Nanobody variants against a molybdopterin oxidoreductase

The target is a molybdopterin oxidoreductase from Eubacteriales, possibly a single domain of it: MDTRKLVCTVCPNSCGITVELNEKAEAVRVLGNKCPRGEAFARQEITCPVRVITSTALLRCEDGREALLPVRSSEAFALSKHARAMELLRHVTVRSPVRMGDIIIRNLLDTGVDLIASCDS

The starting nanobody, numbered sequentially rather than by an antibody scheme: QVQLVESGGGLVQPGGSLRLSCAASGRGFSKYDMNWVRQPPGKGLEWVSGINYNGFVSTYADSVEGRFTIIRDNDKKMVYLQMTSLKTEDTAVYYCARTPGLFALADYEGQGTQVTVSS

Co-folded model of the target and the binder:
């Protein structure tokens, strides 16, 4: 029986969680969570961890100046896709004006999650 | 439902410029992201550039960044690819495509337009 130790990020308690695994590396038991969301988080981390991405995209102003636009994903999505998402972002140019929440990339990597502007520019 | 017709290709010397056009017909052009893809002689499709539905977000392959500019005009249902500093490696048939995203090697629908860069 293998175990994994995680820290829950669902709430400010930052619970320490221990997950017991079977021979197929599937979660058999979750210990140390203080709420059902902690158990769900732990099972998700073992099989398919999800995270919000935060980064920047190239911003092109009308006067030709370049800047960096803060961007984020609209929701958490599979961590396994983050490296590819960052690679795609290298190719992106956004023209001003931009409002916070504007969609930069719709349905990023077929996740149903959007990449959005984190601030006005 | 949507037809795409590419034009503007031709023979040009290295360092030259061309502007490709893609005319769309049908409904909903302004709702779709558009891409340019190309097929070099004897090779598979290669993604070149994309532009989102309202034209504010554009994407470029590393090989064309700084040399090509993608533009769209939703009123005229047109997408353009302004190409400058052309290289022999840019020789290909160029296609525009309506796709759900900005980085598509999706199905192309037109006959394409030939760009040949040769001295």
């Amino acid at each position: 029986m293998d175990t994994r130790k995680l820290v829950c990020t669902v709430c400010p308690n930052s619970c320490g969680i221990t997950v017991e695994l079977n021979e197929k590396a599937e979660a058999v038991r979750v210990l140390g969570n203080k709420c059902p969301r902690g158990e769900a988080f732990a099972r998700q981390e073992i099989t398919c961890p999800v995270r919000v991405i935060t980064s920047t995209a190239l911003l092109r102003c009308e006067d030709g100046r370049e800047a960096l636009l803060p961007v984020r994903s609209s929701e958490a999505f599979a961590l396994s896709k983050h490296a590819r998402a960052m690679e795609l972002l290298r190719h992106v140019t956004v023209r001003s004006p931009v409002r916070m929440g504007d969609i930069i990339i719709r349905n990023l990597l077929d996740t149903g999650v959007d990449l959005i502007a984190s601030c006005d520019s | 439902q949507v037809q795409l017709v590419e034009s503007g290709g031709g023979l040009v010397q290295p360092g030259g410029s061309l502007r490709l056009s893609c005319a769309a017909s049908g409904r909903g052009f302004s709702k779709y992201d558009m891409n340019w893809v190309r097929q070099p002689p004897g090779k598979g499709l290669e993604w070149v550039s994309g532009i989102n539905y309202n034209g504010f977000v554009s994407t470029y392959a590393d090989s064309v960044e700084g040399r090509f500019t993608i533009i769209r005009d939703n009123d005229k249902k047109m997408v353009y690819l302004q190409m400058t500093s052309l290289k022999t490696e840019d020789t290909a048939v160029y296609y525009c495509a309506r796709t759900p995203g900005l980085f598509a090697l999706a199905d192309y629908e037109g006959q394409g337009t030939q760009v040949t860069v040769s001295s």

Every structure and binding effect described here is computed rather than measured.

The first design carries Lys31Leu, at a binder lysine that only grazes target Arg106. If we introduce this mutation, predicted binding holds about steady, and the starting sequence remains the parent, the best design so far. Leu31 hydrogen bonds to Arg106 through its backbone, and binder Phe56 gains a contact with target Ser96, but neither brings a clear benefit.

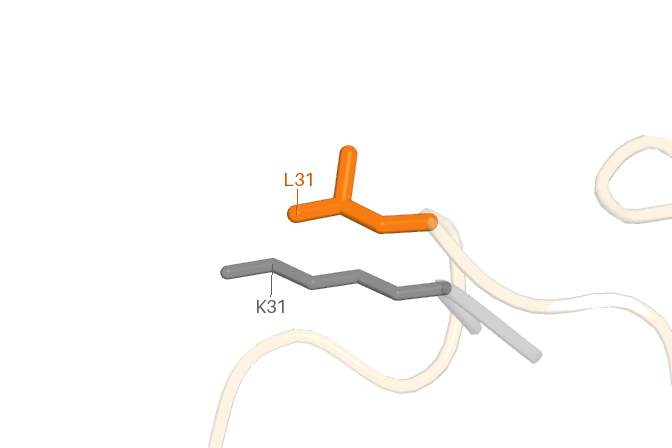
Lys31Leu, with no target residue near enough to draw; close-ups show old side chains in gray, new ones in orange and target residues in blue. Dashes in these pictures mark polar contacts in a single prediction; the discussion ignores those that don't recur across predictions.

Val57Thr/Leu102Val changes a valine resting against target Val94 and Ile104, and a leucine that just reaches Ile104. Against the parent, predicted binding is weaker. The complex cannot be modelled reliably, so its contacts are unknown. Threonine may put a hydroxyl on an unwelcoming hydrophobic surface, though either mutation could be responsible.

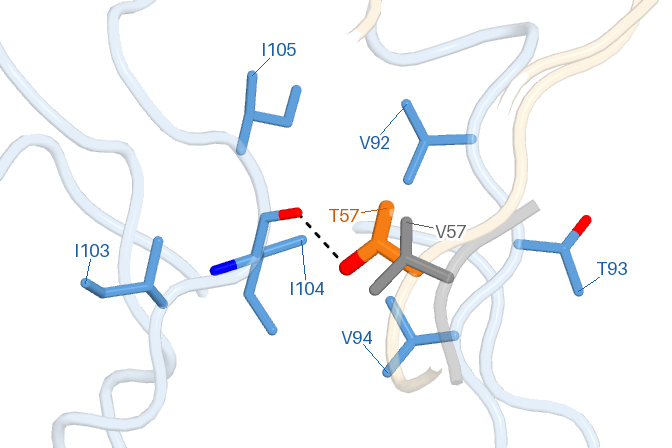
Val57Thr with target Val92 to Val94 and Ile103 to Ile105.

Asp33Lys/Thr59Phe replaces an aspartate in slight contact with target Arg106 and a threonine lying against target His91 and Val92. The predicted affinity trails the parent's, and no dependable arrangement emerges. Lysine could repel the arginine, phenylalanine could crowd the threonine's site, or both.

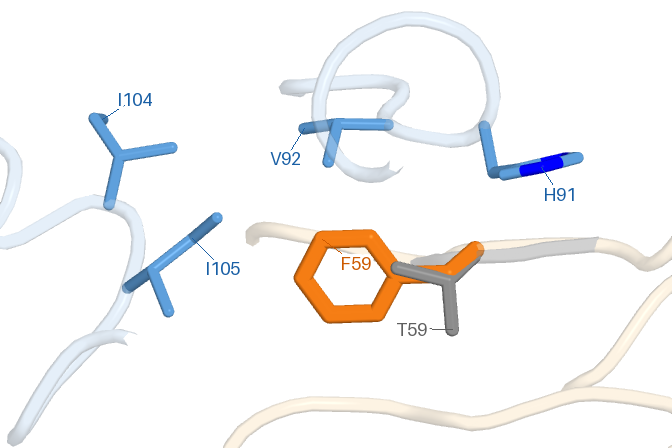
Thr59Phe laid onto the parent's pose, with target His91, Val92, Ile104 and Ile105.

Val57Gly removes the side chain that meets target Val94 and Ile104. Following this mutation, the complex is predicted to be less stable, and its geometry is uncertain. Glycine gives up hydrophobic contact and makes the backbone more flexible, either of which could account for the loss.

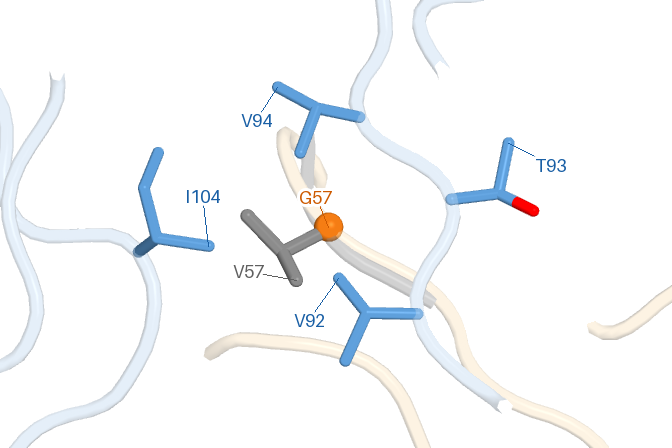
Val57Gly laid onto the parent's pose, with target Val92, Thr93, Val94 and Ile104.

Asp33Gln puts a longer, neutral amide in place of the aspartate at the edge of target Arg106. With this mutation we see looser predicted binding and no trustworthy placement of the binder. The negative charge may matter even where contact is light, since opposite charges attract over some distance.

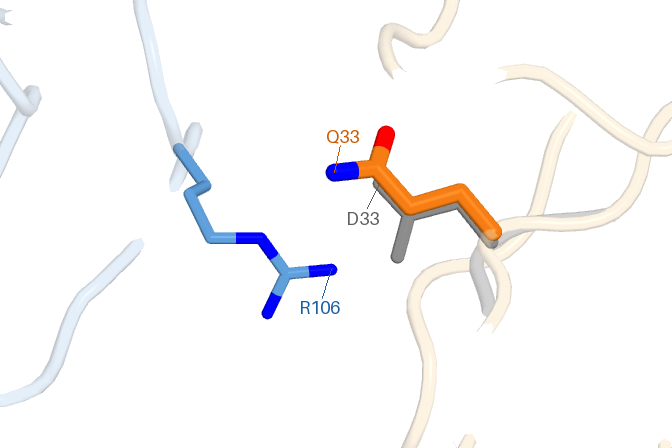
Asp33Gln laid onto the parent's pose, with target Arg106.

Phe56Ala/Ser58Leu alters two residues that pair backbone to backbone with a target strand. Phe56 bonds to target Arg95 and also leans on it, while Ser58 bonds to target Thr93. Compared with the parent, predicted binding is about equivalent, and the pair is not kept. Both backbone bonds survive, and Leu58 takes up the packing against Arg95 that Ala56 loses, so one change may offset the other.

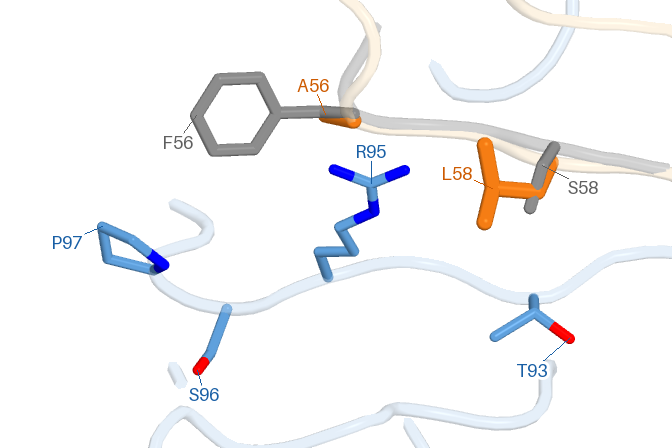
Phe56Ala/Ser58Leu with target Thr93, Arg95, Ser96 and Pro97.

Phe103Trp enlarges a ring nestled among target Leu88, His91 and Val92, where a helix gives way to the strand. The computed affinity falls short of the parent's. The new contacts cannot be assigned with confidence, but tryptophan's double ring is plausibly too large for this mostly hydrophobic spot.

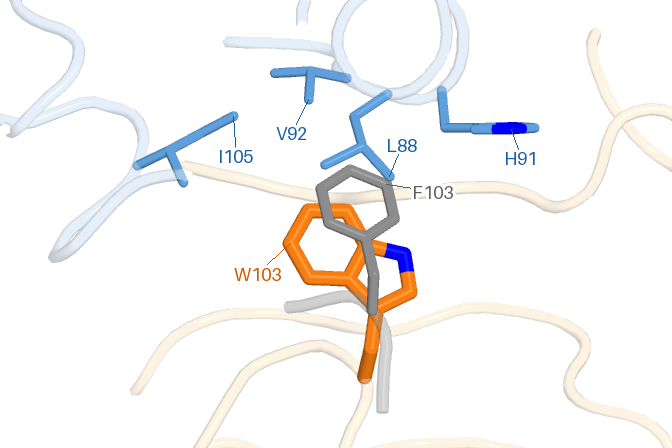
Phe103Trp with target Leu88, His91, Val92 and Ile105.

Ser58Leu/Leu102Pro changes the serine paired with target Thr93 and the leucine that brushes target Ile104. Following these mutations, the modelled complex is less stable and poorly defined. Leu58 is tolerated alongside Ala56, so suspicion leans toward proline, which could distort the loop carrying binder Phe103. Neither mutation is tested alone, however.

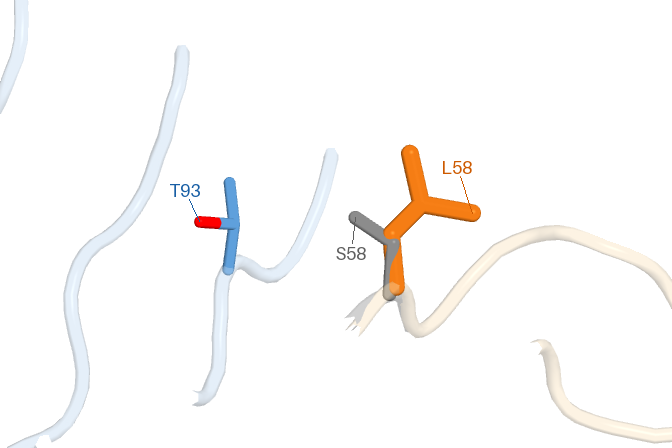
Ser58Leu with target Thr93.

Phe56Ser/Ser58Arg returns to the two residues whose backbones bond to target Arg95 and Thr93. If we introduce this pair, predicted binding loosens, leaving no reliable structure to inspect. Losing the ring's packing while adding a positive charge near Arg95 is a possible reason.

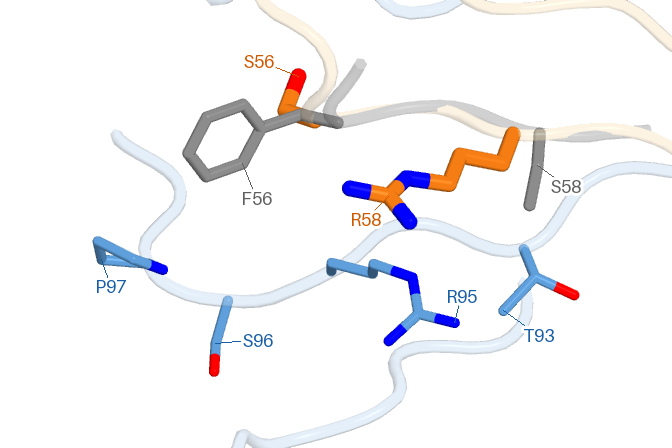
Phe56Ser/Ser58Arg with target Thr93, Arg95, Ser96 and Pro97.

Phe56Arg exchanges the ring lying against target Arg95 for a long, positively charged side chain. Set against the parent, its predicted binding is roughly equivalent, so the parent stays. The packing disappears but the backbone hydrogen bond to Arg95 remains, suggesting that this position works mainly through its main chain.

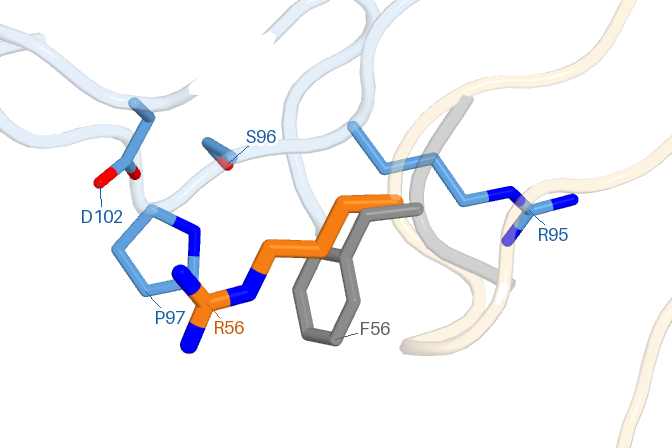
Phe56Arg with target Arg95, Ser96, Pro97 and Asp102.

Tyr53Pro/Thr59Arg replaces a tyrosine that skims target Arg106 and the threonine beside target His91 and Val92. The expected affinity is below the parent's, and the binding geometry is unresolved. Proline might reshape its loop, and arginine might be too bulky at position 59, but the two effects cannot be separated.

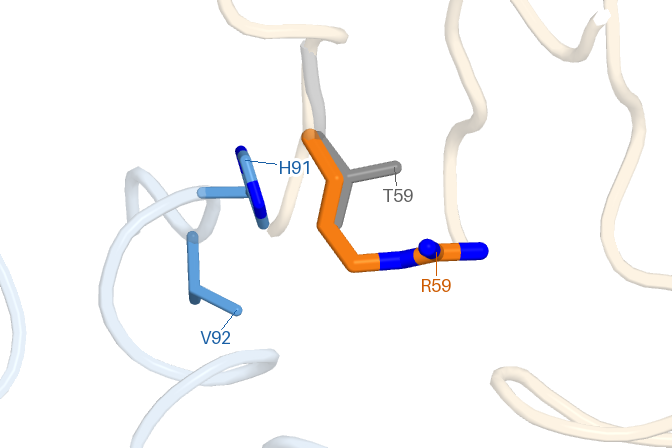
Thr59Arg laid onto the parent's pose, with target His91 and Val92.

Val57Phe puts a larger hydrophobic group where valine meets target Val94 and Ile104. After this mutation, the complex is predicted to be less stable, with no clear docking arrangement. Since glycine also loses here, the site probably depends on fit as well as hydrophobicity.

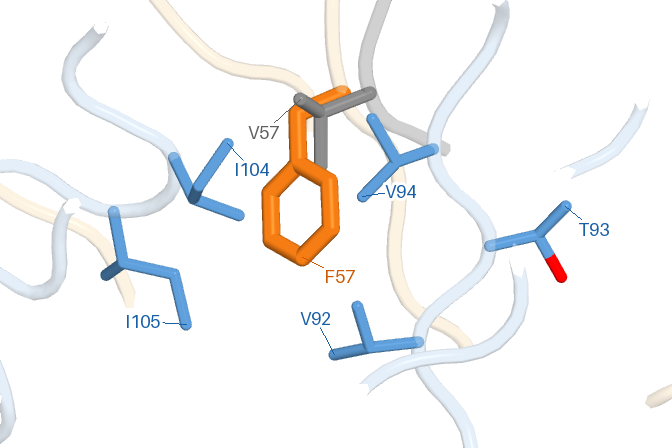
Val57Phe with target Val92, Thr93, Val94, Ile104 and Ile105.

Gly101Ser adds a small polar side chain in the binder's third antigen-binding loop, where glycine makes no lasting target contact. When we introduce it, we see far tighter predicted binding, and this design becomes the parent. Ser101 lies against target Arg106 and hydrogen bonds to its backbone. Binder Tyr53 now presses on the same arginine, and the backbone of binder Pro100 hydrogen bonds to it. The serine seems to organize several contacts around one target loop residue, perhaps helped by being less flexible than glycine.

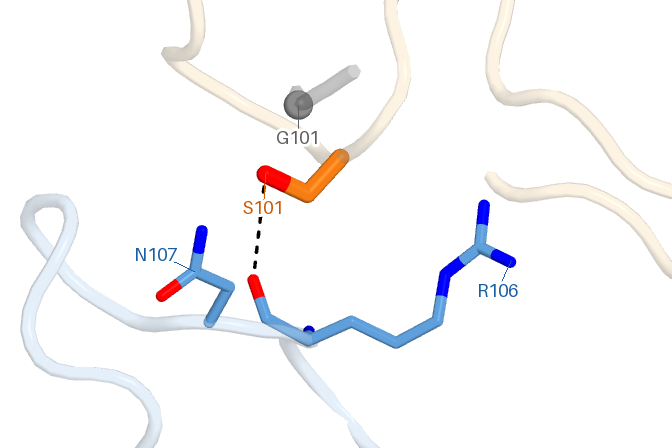
Gly101Ser with target Arg106 and Asn107.

Asp33Asn neutralizes an aspartate that, in the new parent, forms a salt bridge with target Arg106. Relative to that parent, predicted binding is far weaker, and the binder cannot be placed with confidence. Asparagine is nearly the same size and shape as aspartate, so this result, together with the glutamine design, points to the negative charge as the important feature.

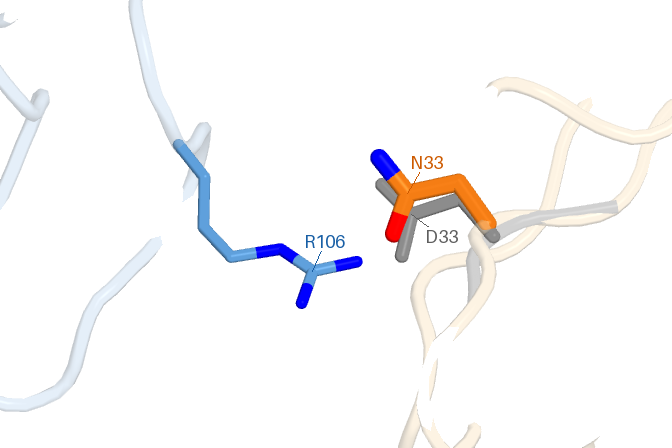
Asp33Asn laid onto the parent's pose, with target Arg106.

Phe56Leu/Ser101Thr changes the ring beside target Arg95 and the serine bonded to the backbone of target Arg106. The predicted affinity trails the parent's by a wide margin. Leu56 keeps the backbone bond to Arg95, and its packing shifts to target Val94 and Asp102. Thr101 still touches Arg106 but loses the hydrogen bond. Its extra methyl group may turn the hydroxyl away, though a contribution from Leu56 cannot be excluded.

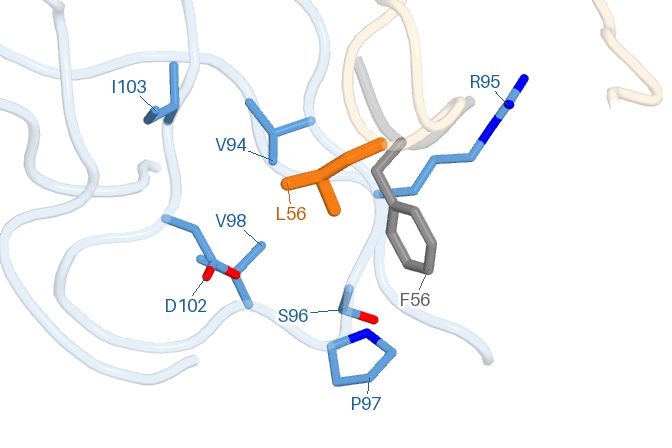
Phe56Leu with target Val94 to Val98, Asp102 and Ile103.

Tyr53Phe/Thr59Ala takes the hydroxyl off the ring resting on target Arg106 and trims the side chain against target His91 and Val92. Following these mutations, the complex is predicted to be more stable, and both join Ser101 in the new parent. Each residue keeps the same partners, so the contacts do not explain the gain. Burying fewer polar groups may help, but neither mutation can be credited alone.

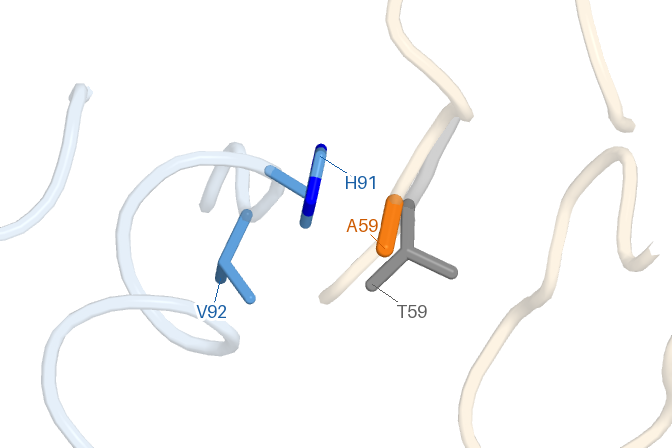
Thr59Ala with target His91 and Val92.

Lys31Glu reverses the charge of a residue whose backbone now hydrogen bonds to target Arg106. If we make this mutation, predicted binding stays about level, and the parent is unchanged. Glu31 keeps the backbone bond. As the leucine design also suggests, the side chain here probably contributes little, even when its charge is opposite to the arginine's.

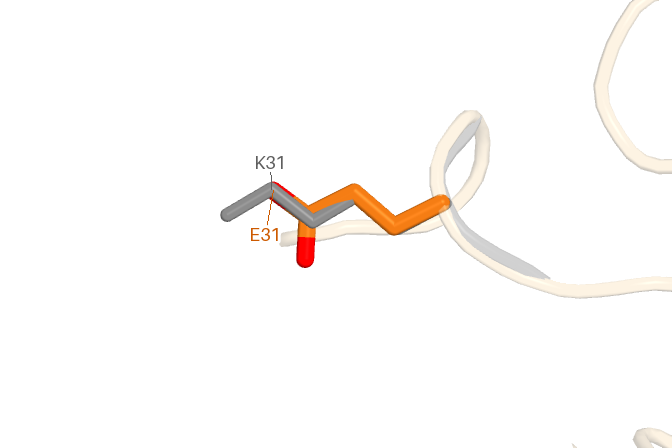
Lys31Glu, with no target residue near enough to draw.

Ser101Val puts a branched, nonpolar side chain in place of the serine that touches target Arg106 and bonds to its backbone. Versus the parent, predicted binding is far weaker. Val101 stays against the arginine, but the serine's hydrogen bond is gone, as is the one from the backbone of binder Lys31. Taken with the threonine design, this suggests that the position needs a hydroxyl on a small, unbranched side chain.

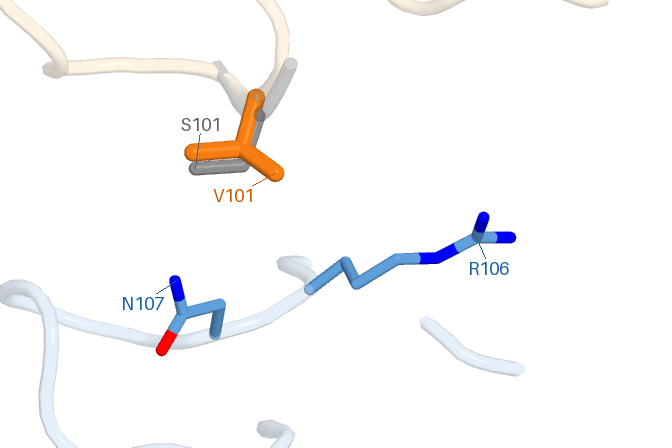
Ser101Val with target Arg106 and Asn107.

The best design overall is Tyr53Phe/Thr59Ala/Gly101Ser. It is predicted to bind far better than the start, and its interface is modelled with moderate confidence.

Its sequence is: QVQLVESGGGLVQPGGSLRLSCAASGRGFSKYDMNWVRQPPGKGLEWVSGINFNGFVSAYADSVEGRFTIIRDNDKKMVYLQMTSLKTEDTAVYYCARTPSLFALADYEGQGTQVTVSS

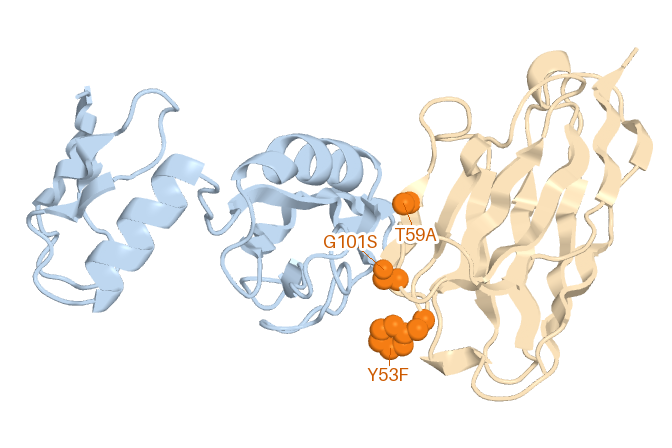
The whole final complex, with the target in pale blue, the binder in pale orange and the Tyr53Phe/Thr59Ala/Gly101Ser side chains as orange spheres.

The predictions favor a binder that surrounds target Arg106. On the binder, that means aspartate at 33 for the salt bridge, serine at 101 to reach the arginine's backbone, an aromatic ring at 53, and backbone hydrogen bonds from positions 31 and 100.

Along the target's His91 to Arg95 stretch, they favor backbone pairing through binder positions 56, 58 and 60, with some side-chain freedom at 56. Binder Val57 suits target Val94 and Ile104, and binder Phe103 suits target Leu88, Val92 and Ile105. A small residue appears to suit binder position 59, with alanine doing best in combination with Phe53. Binder Trp47 against target His91 and the salt bridge from binder Asp62 to target Arg90 complete the interface, though neither is varied here.

The changes to avoid in the binder are removing the negative charge at 33, putting a branched side chain at 101, replacing Val57 with something much smaller or larger, and enlarging Phe103. Bulky residues at 59, arginine at 58 and proline at 53 or 102 also look unfavorable, although that evidence comes only from paired mutations.